Scientist: The target is a LIM zinc-binding domain-containing protein from Prolixibacteraceae.

Target sequence: MNSMDKDWRLQGQEKYLFGKKLIHKNYFDRTNQSDHDHCEFCNEKFSDSDIGCLLAGFATIDNYHWICEKCFDDFKSEFEWAIE

Starting antibody Fv, numbered sequentially along each chain: VH: DVQLQESGPSLVKPSQTLSLTCSVTGDLKLIKYLSWIRKFPGNRLEYMGYVHLDGNTFYNPSLKSRISITRDTSKNQYYLDLNSVTTEDTATYYCANIFLGYWGQGTLVTVSA VL: DIVLTQSPATLSVTPGNSVSLSCRASQSVKRFLHWYQQKSHESPRLLIKFAKTLESGIPSRFSGSGSGTDFTLSINSVETEDFGMYFCQQAFSDPDTFGGGTKLEIK

Predicted structure:
Amino acid sequence: MNSMDKDWRLQGQEKYLFGKKLIHKNYFDRTNQSDHDHCEFCNEKFSDSDIGCLLAGFATIDNYHWICEKCFDDFKSEFEWAIE
Amino acid sequence: DVQLQESGPSLVKPSQTLSLTCSVTGDLKLIKYLSWIRKFPGNRLEYMGYVHLDGNTFYNPSLKSRISITRDTSKNQYYLDLNSVTTEDTATYYCANIFLGYWGQGTLVTVSA
Amino acid sequence: DIVLTQSPATLSVTPGNSVSLSCRASQSVKRFLHWYQQKSHESPRLLIKFAKTLESGIPSRFSGSGSGTDFTLSINSVETEDFGMYFCQQAFSDPDTFGGGTKLEIK
């Protein structure tokens, strides 16, 4: 349970994600050279080499932006995401 | 929870650089974007820009050649520099995370000869 | 820049009555329109996010409607603590912009 009254994951500057097409995928299957990424909203880490990190989520087509499953479910209506 | 506090001069002469500091206390991990906003006489608000925790910045195009927003993570401080000020830059300046409702108290900066 | 035009500039109301505040955008901001309350000597408080979603801790007498260019903040049965300034803000197109505000005052 978040001890805060406000949802800190939304800070009002995420407009670049509106309307994006997303792919649900394992982080291992990424098509770029990143060694890690962070969820665009909650900042949780994606990594296939570090222990305790996210191993799957939603990525933009170019694999440069990642959204964890919880933040996807929480914000998909506001951002009108489409799943490929 | 987070507290923000602006500090800096209250009077700046035309053509000089306005420099302000935003000091942050509390749970700093909650701040992904630290923004500067100013309120002109007459209640008009202008969004000046932000710095993201990854170091990326956005500057309002109306200020782009004059504005710099930076941070010093070791001091938990953020800085606004606005170059070549004129009397039109007289305003109350706020550092804020607008959407989460964390605002400093605001500091009035008067630009006058 | 997207211009947000708020009307009326001042709205006088007797407590217990209901009011509606208008915000019109110069071009579509989809649902990225947010409403804030600012009382004297206080920082702004988020009331409504994404045009319609009531922020946690905000009384249910506040509601928002609209999308695109025309937005409304409604206050059902205004209470004395509701008097103050109300601003809309768009965060769809850079730079963020604010409306000029509506002052809600006691009649």
């Amino acid at each position: 349970m978040n001890s805060m009254d406000k949802d800190w994951r939304l800070q009002g500057q995420e407009k670049y994600l509106f309307g994006k097409k997303l792919i649900h995928k394992n982080y291992f299957d990424r098509t770029n050279q990143s060694d890690h990424d962070h969820c665009e909203f909650c900042n949780e880490k994606f990594s296939d080499s570090d222990i305790g990190c996210l191993l799957a989520g939603f990525a933009t087509i170019d694999n440069y932006h990642w959204i964890c499953e919880k933040c996807f479910d929480d914000f998909k209506s506001e951002f009108e995401w489409a799943i490929e | 929870d987070v507290q923000l506090q602006e500090s800096g001069p209250s009077l700046v002469k035309p053509s000089q650089t306005l420099s302000l500091t935003c000091s942050v206390t509390g749970d700093l991990k909650l701040i992904k974007y630290l923004s500067w906003i100013r309120k002109f006489p007459g209640n008009r608000l202008e969004y000046m820009g932000y710095v993201h925790l990854d170091g990326n910045t956005f500057y309002n195009p109306s200020l782009k050649s004059r504005i710099s927003i930076t941070r010093d993570t070791s001091k938990n401080q953020y800085y606004l520099d606005l170059n070549s000020v004129t009397t039109e830059d007289t305003a109350t300046y706020y550092c804020a995370n607008i959407f989460l409702g964390y605002w400093g108290q605001g500091t009035l900066v008067t630009v006058s000869a | 820049d997207i211009v947000l035009t708020q009307s009326p500039a001042t709205l006088s109301v007797t407590p217990g009555n209901s009011v509606s505040l208008s915000c019109r955008a110069s071009q579509s901001v989809k649902r990225f329109l947010h409403w804030y309350q600012q009382k004297s000597h206080e920082s702004p408080r988020l009331l409504i996010k994404f045009a319609k979603t009531l922020e946690s801790g905000i009384p249910s007498r506040f509601s928002g409607s609209g999308s695109g260019t025309d937005f409304t903040l409604s206050i059902n049965s205004v209470e004395t603590e509701d008097f103050g300034m109300y601003f809309c803000q768009q965060a769809f197109s850079d730079p963020d912009t604010f409306g000029g505000g509506t002052k809600l005052e006691i009649k």

Colleague: Every structure and outcome here is predicted, and none is measured.

Scientist: What does heavy-chain I31T+G101V do?

Colleague: It ranks lower. Ile31 in CDR-H1 and Gly101 in CDR-H3 only graze target Gln11 and Lys6, respectively. The candidate has no reliable pose, so the cause is unclear.

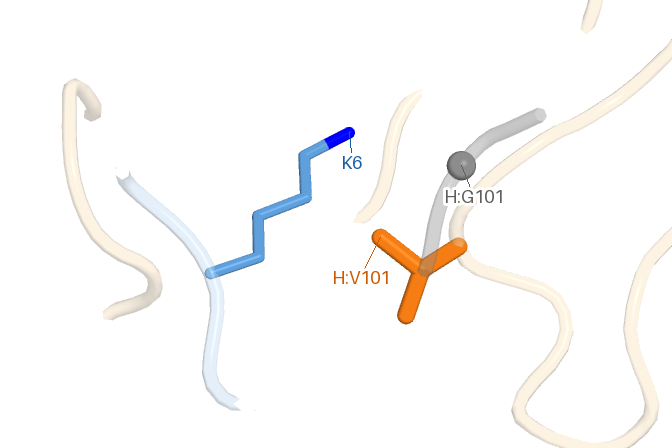
Heavy-chain G101V overlaid on the earlier pose near Lys6, with old side chains gray, new ones orange and target residues blue. Dashes in these pictures mark polar contacts in a single prediction; the text follows the consensus of the predictions, so the two can differ.

Scientist: And heavy-chain L30K+K32F+F99L with light-chain E55W?

Colleague: That is computed to be favorable and becomes the template. In CDR-H1, Phe32 trades lysine's side-chain hydrogen bonds and salt bridge to target Glu14 for packing against target Trp8, Cys42 and Asn43, while Lys30 keeps leucine's contacts. Leu99 in CDR-H3 loses target Leu10, and Trp55 in CDR-L2 settles against target Lys6. Aromatic packing may help, but no change is isolated.

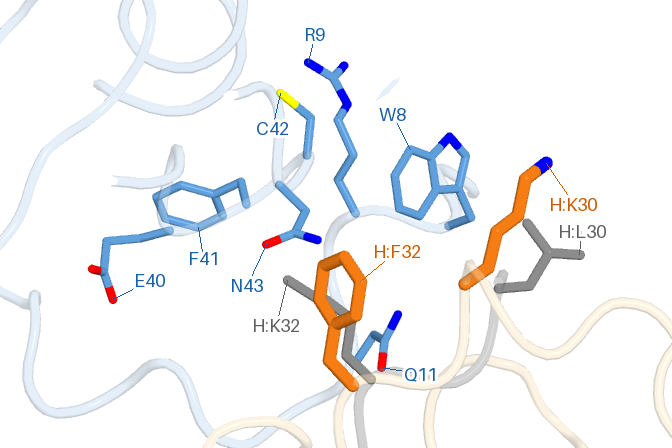
Heavy-chain L30K+K32F with target Trp8, Gln11, Cys42 and Asn43.

Scientist: What about heavy-chain Y33L with light-chain W55D?

Colleague: The pair is predicted to be deleterious. Leu33 in CDR-H1 still touches target Gln11, but loses tyrosine's backbone hydrogen bond there and its packing on target Gln13. Asp55 gives up target Lys6, despite their opposite charges.

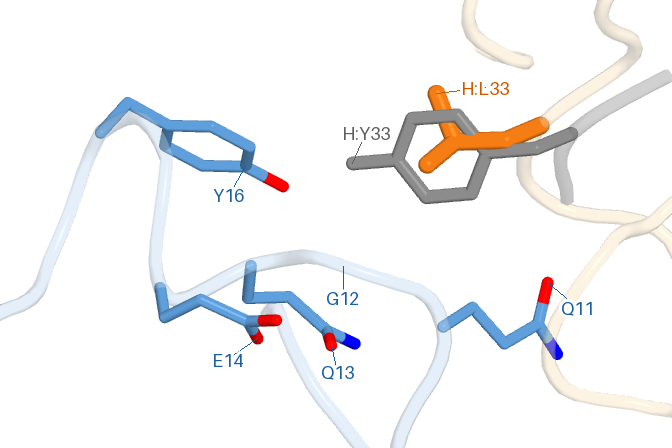
Heavy-chain Y33L near target Gln11 and Gln13.

Scientist: Heavy-chain Y33R with light-chain R31H?

Colleague: This ranks lower. Arg33 exchanges target Gln11 and Gln13 for a hydrogen bond to target Tyr16. In CDR-L1, Arg31's salt bridges to target Asp5 and Glu78 give way to histidine's hydrogen bond with Glu78.

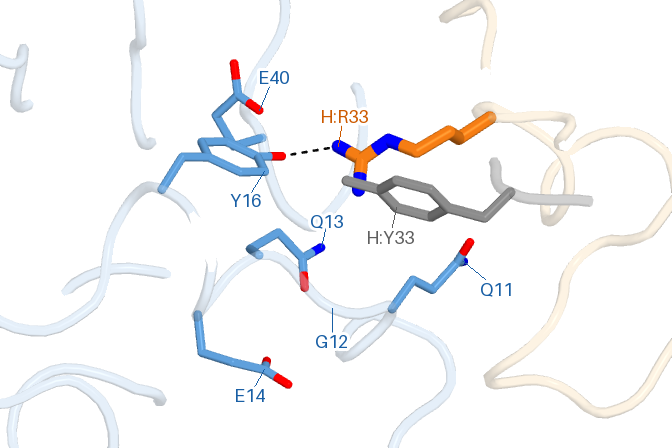
Heavy-chain Y33R with target Gln11, Gln13 and Tyr16.

Scientist: How does heavy-chain N97Y with light-chain F32Q fare?

Colleague: It is computed to be strongly unfavorable, with no dependable pose. In the template, Asn97 in CDR-H3 hydrogen-bonds to target Gln11, and Phe32 in CDR-L1 lies against target Phe18 and Phe79. Tyrosine may crowd the first site, and glutamine may suit the aromatic patch poorly.

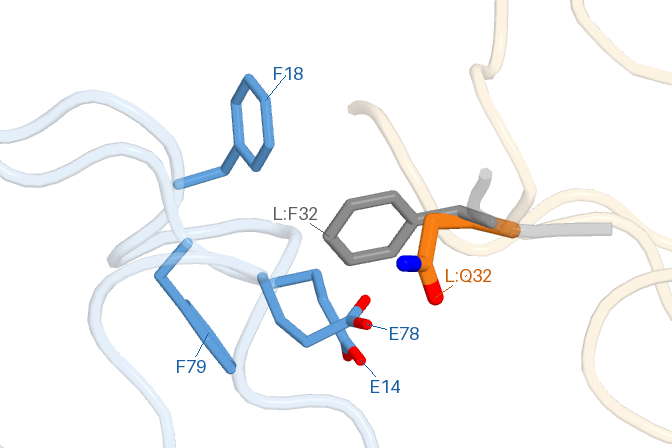
Light-chain F32Q near target Phe18 and Phe79.

Scientist: And light-chain R31Y+F92Y?

Colleague: The candidate ranks lower. Tyr31 rests against target Glu78 but lacks the charge for arginine's salt bridges. Tyr92 in CDR-L3 keeps phenylalanine's contact with target Phe18.

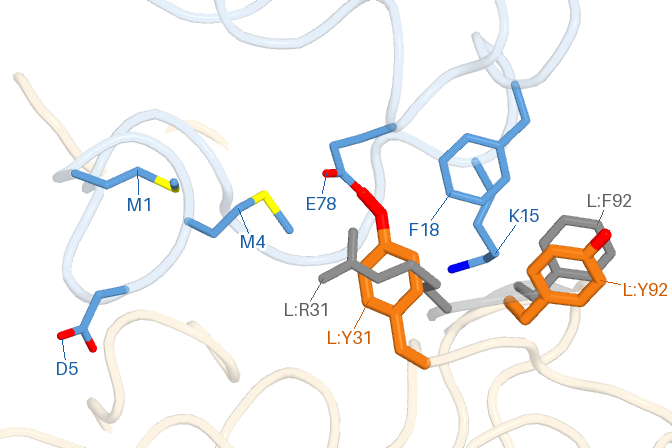
Light-chain R31Y+F92Y with target Asp5, Phe18 and Glu78.

Scientist: What if light-chain F92Y accompanies heavy-chain Y33D?

Colleague: That is predicted to be neutral. Asp33 only brushes target Gln11, and Tyr92 leaves target Phe18. Light-chain Phe32 and Thr53 pick up target Glu14 and Met1, respectively, which may compensate.

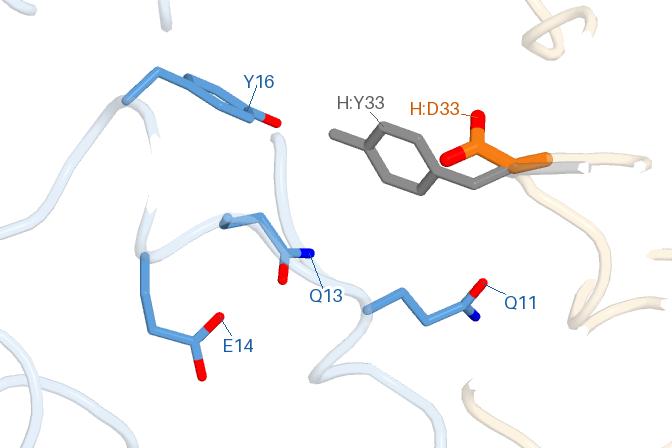
Heavy-chain Y33D near target Gln11 and Gln13.

Scientist: Heavy-chain F32M+Y50L with light-chain R31T+W55G?

Colleague: It ranks far lower, and its pose is uncertain. The changes remove Phe32's ring from beside target Trp8, CDR-H2 Tyr50 from target Gln13, Trp55 from target Lys6, and Arg31's charge. The losses may add up.

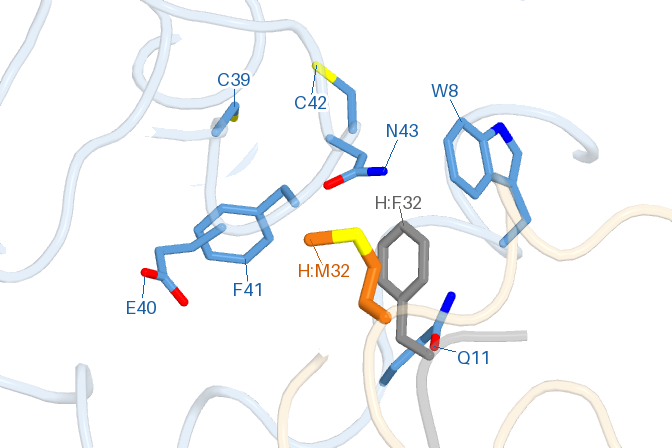
Heavy-chain F32M near target Trp8, Cys42 and Asn43.

Scientist: What about heavy-chain K30Y+N97K with light-chain L54Q+A91T?

Colleague: The set is computed to be unfavorable. Tyr30 preserves the contacts with target Trp8 and Gln11, and Thr91 in CDR-L3 gains a hydrogen bond to target Glu14. However, Lys97 loses its hydrogen bond to Gln11, as does heavy-chain Phe32's backbone, and Gln54 in CDR-L2 loses a backbone bond to target Lys6.

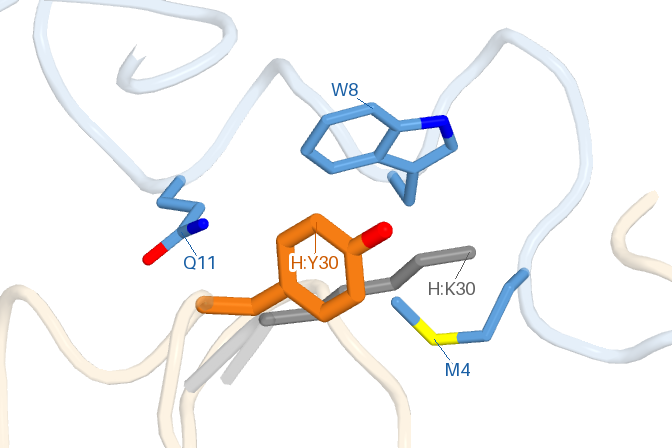
Heavy-chain K30Y with target Trp8 and Gln11.

Scientist: Heavy-chain L100G with light-chain R31L?

Colleague: The ranking hardly moves. Gly100 in CDR-H3 gives up packing on target Trp8 and Gln11, and Leu31 merely leans on target Glu78. The contacts don't explain this tolerance, but Arg31's salt bridges appear dispensable here.

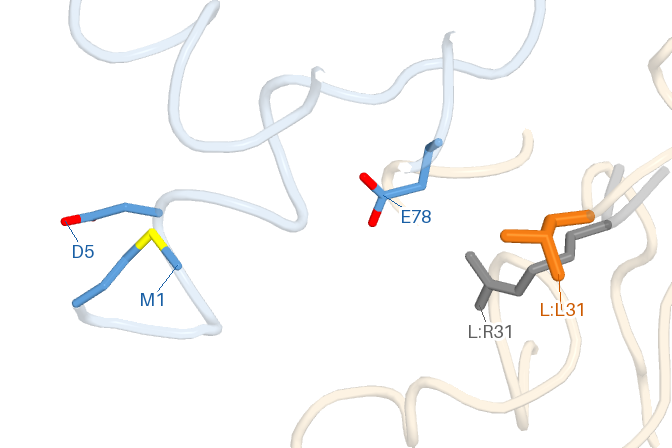
Light-chain R31L near target Asp5 and Glu78.

Scientist: And light-chain F32N+F92Y?

Colleague: This is predicted to be strongly deleterious, leaving no trustworthy pose. Both phenylalanines contact target Phe18 in the template. Since F92Y also appears in a neutral candidate, suspicion falls on replacing Phe32's ring with a small polar amide.

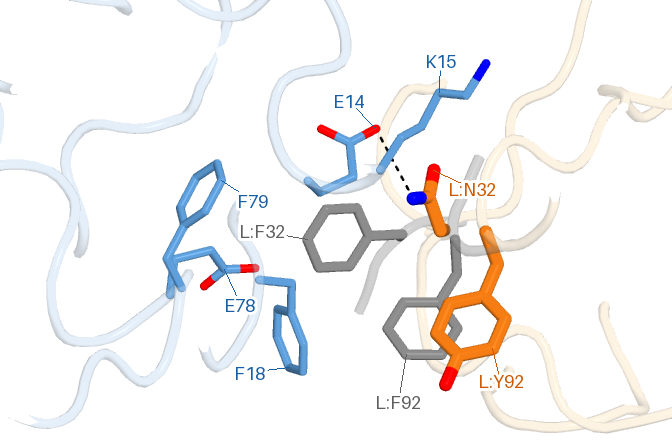
Light-chain F32N+F92Y near target Phe18 and Phe79.

Scientist: Heavy-chain K30V with light-chain S56A?

Colleague: Together they are predicted to be neutral. Val30 loses target Trp8 but retains the bond to target Gln11, which uses its backbone. Ala56 in CDR-L2 drops only a faint contact with target Lys6.

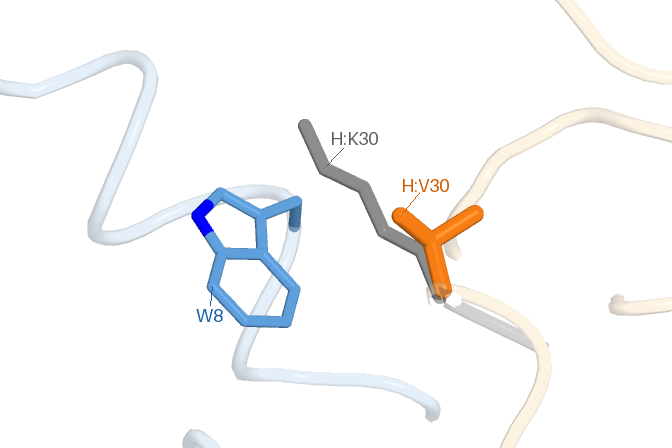
Heavy-chain K30V beside target Trp8.

Scientist: What does light-chain L54T+S56T do?

Colleague: It ranks far higher and becomes the template. Thr54 keeps the backbone bond to target Lys6, which Thr56, like serine, only skims. Elsewhere, light-chain Phe32 and Thr53 gain target Glu14 and Met1, while heavy-chain packing on target Gly12 and Gln13 recedes. The contacts don't explain so large a gain, though the branched threonines might steady CDR-L2.

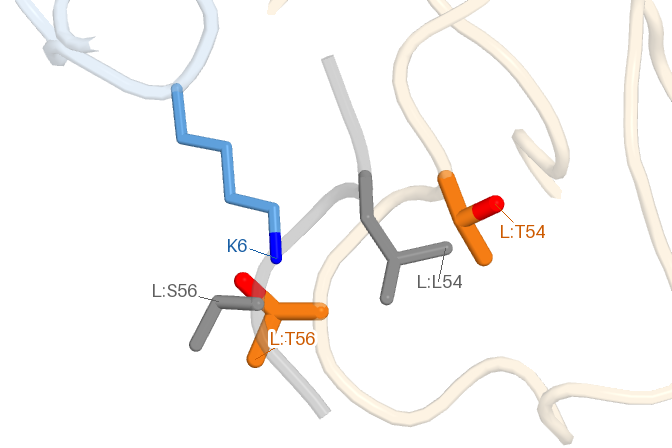
Light-chain L54T+S56T beside target Lys6.

Scientist: Heavy-chain I31Q+Y33W?

Colleague: That is computed to be strongly unfavorable. Gln31 makes no lasting contact, and Trp33 replaces tyrosine's hydrogen bond to target Tyr16 with packing. Heavy-chain Phe32 loses its backbone bond to target Gln11, and heavy-chain Asp54 approaches target Glu40, so loop displacement and charge repulsion may contribute.

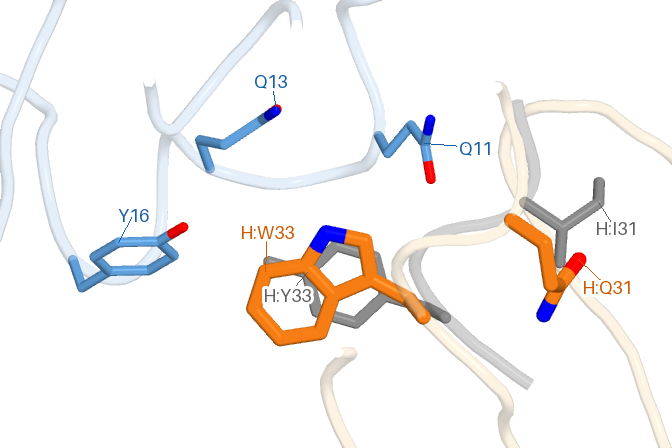
Heavy-chain I31Q+Y33W with target Gln11 and Tyr16.

Scientist: And heavy-chain L100T with light-chain T53D?

Colleague: The pair ranks lower. Thr100 maintains packing on target Trp8 and Gln11. Asp53 in CDR-L2 forfeits threonine's hydrogen bond to target Asp5 and its nearby packing, and sits close to target Glu78. Repulsion between those acids is a plausible cause.

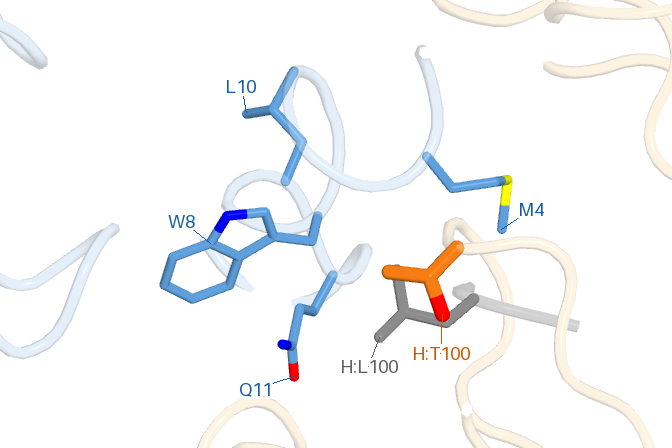
Heavy-chain L100T with target Trp8 and Gln11.

Scientist: How about light-chain F50Y+A91S?

Colleague: It is predicted to be beneficial and becomes the template. Tyr50 in CDR-L2 packs against target Asp5 and Leu10 just as phenylalanine does. Ser91's hydroxyl allows a hydrogen bond to target Glu14 that alanine's side chain cannot make. That may help, although Thr91 makes such a bond in a lower-ranking candidate.

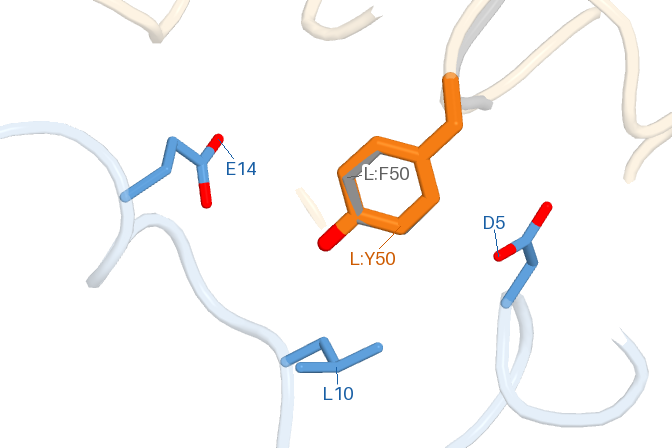
Light-chain F50Y with target Asp5, Leu10 and Glu14.

Scientist: And heavy-chain F32K with light-chain Y50F?

Colleague: These reversions rank far lower. Lys32 regains hydrogen bonds to the target backbone and its salt bridge to target Glu14, but loses packing on target Trp8, Cys42 and Asn43. Phe50 keeps tyrosine's contacts, while light-chain Phe32 and Ser91 lose Glu14. The ring seems to suit heavy-chain position 32 better, though neither change is isolated.

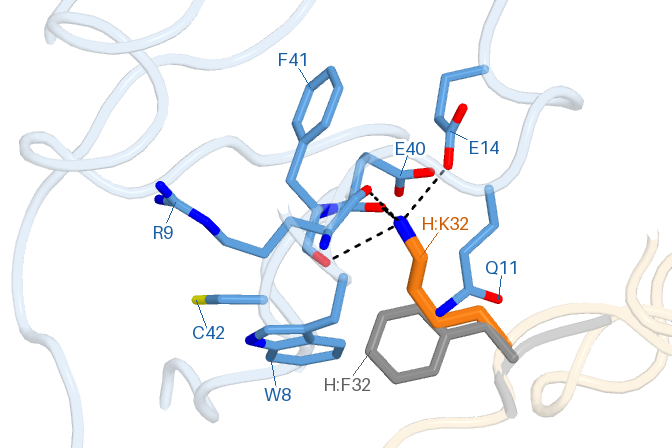
Heavy-chain F32K with target Trp8, Glu14 and Cys42.

Scientist: Which design is best overall?

Colleague: The one carrying heavy-chain L30K+K32F+F99L and light-chain F50Y+L54T+E55W+S56T+A91S. It ranks far higher than the start, with a confidently predicted interface.

Its sequence: VH: DVQLQESGPSLVKPSQTLSLTCSVTGDLKKIFYLSWIRKFPGNRLEYMGYVHLDGNTFYNPSLKSRISITRDTSKNQYYLDLNSVTTEDTATYYCANILLGYWGQGTLVTVSA VL: DIVLTQSPATLSVTPGNSVSLSCRASQSVKRFLHWYQQKSHESPRLLIKYAKTTWTGIPSRFSGSGSGTDFTLSINSVETEDFGMYFCQQSFSDPDTFGGGTKLEIK

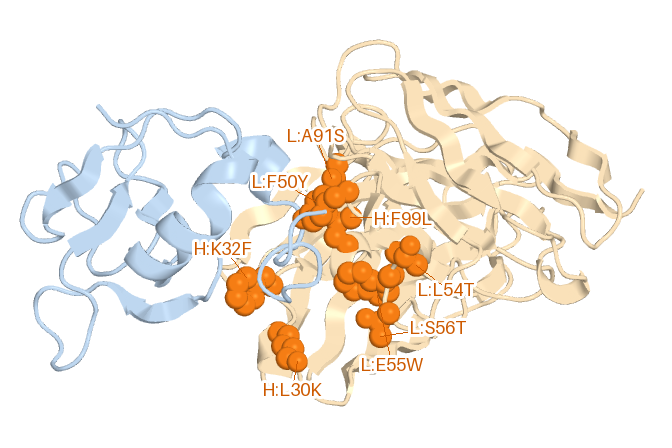
The final complex, with the target pale blue, the binder pale orange and changed side chains as orange spheres.

Scientist: What does this target want from a binder?

Colleague: The predictions favor aromatic packing supported by polar contacts. On the heavy chain, that means Phe32 against target Trp8, Phe41 and Cys42, with compact Asn97 and the CDR-H1 backbone hydrogen-bonding to target Gln11. Positions 30 and 100 appear more forgiving.

On the light chain, they favor Phe32 and Phe92 against target Phe18, Tyr50 against target Leu10, Trp55 against target Lys6, and threonines at 54 and 56. Small hydroxyl side chains at 53 and 91 bond to target Asp5 and Glu14, while Asp94 and Asp96 pair with target Lys15.

They disfavor polar amides at light-chain 32, lysine at heavy-chain 32, larger residues at heavy-chain 97, and an acid at light-chain 53 near target Glu78. Every candidate combines changes, so these individual preferences remain inferences.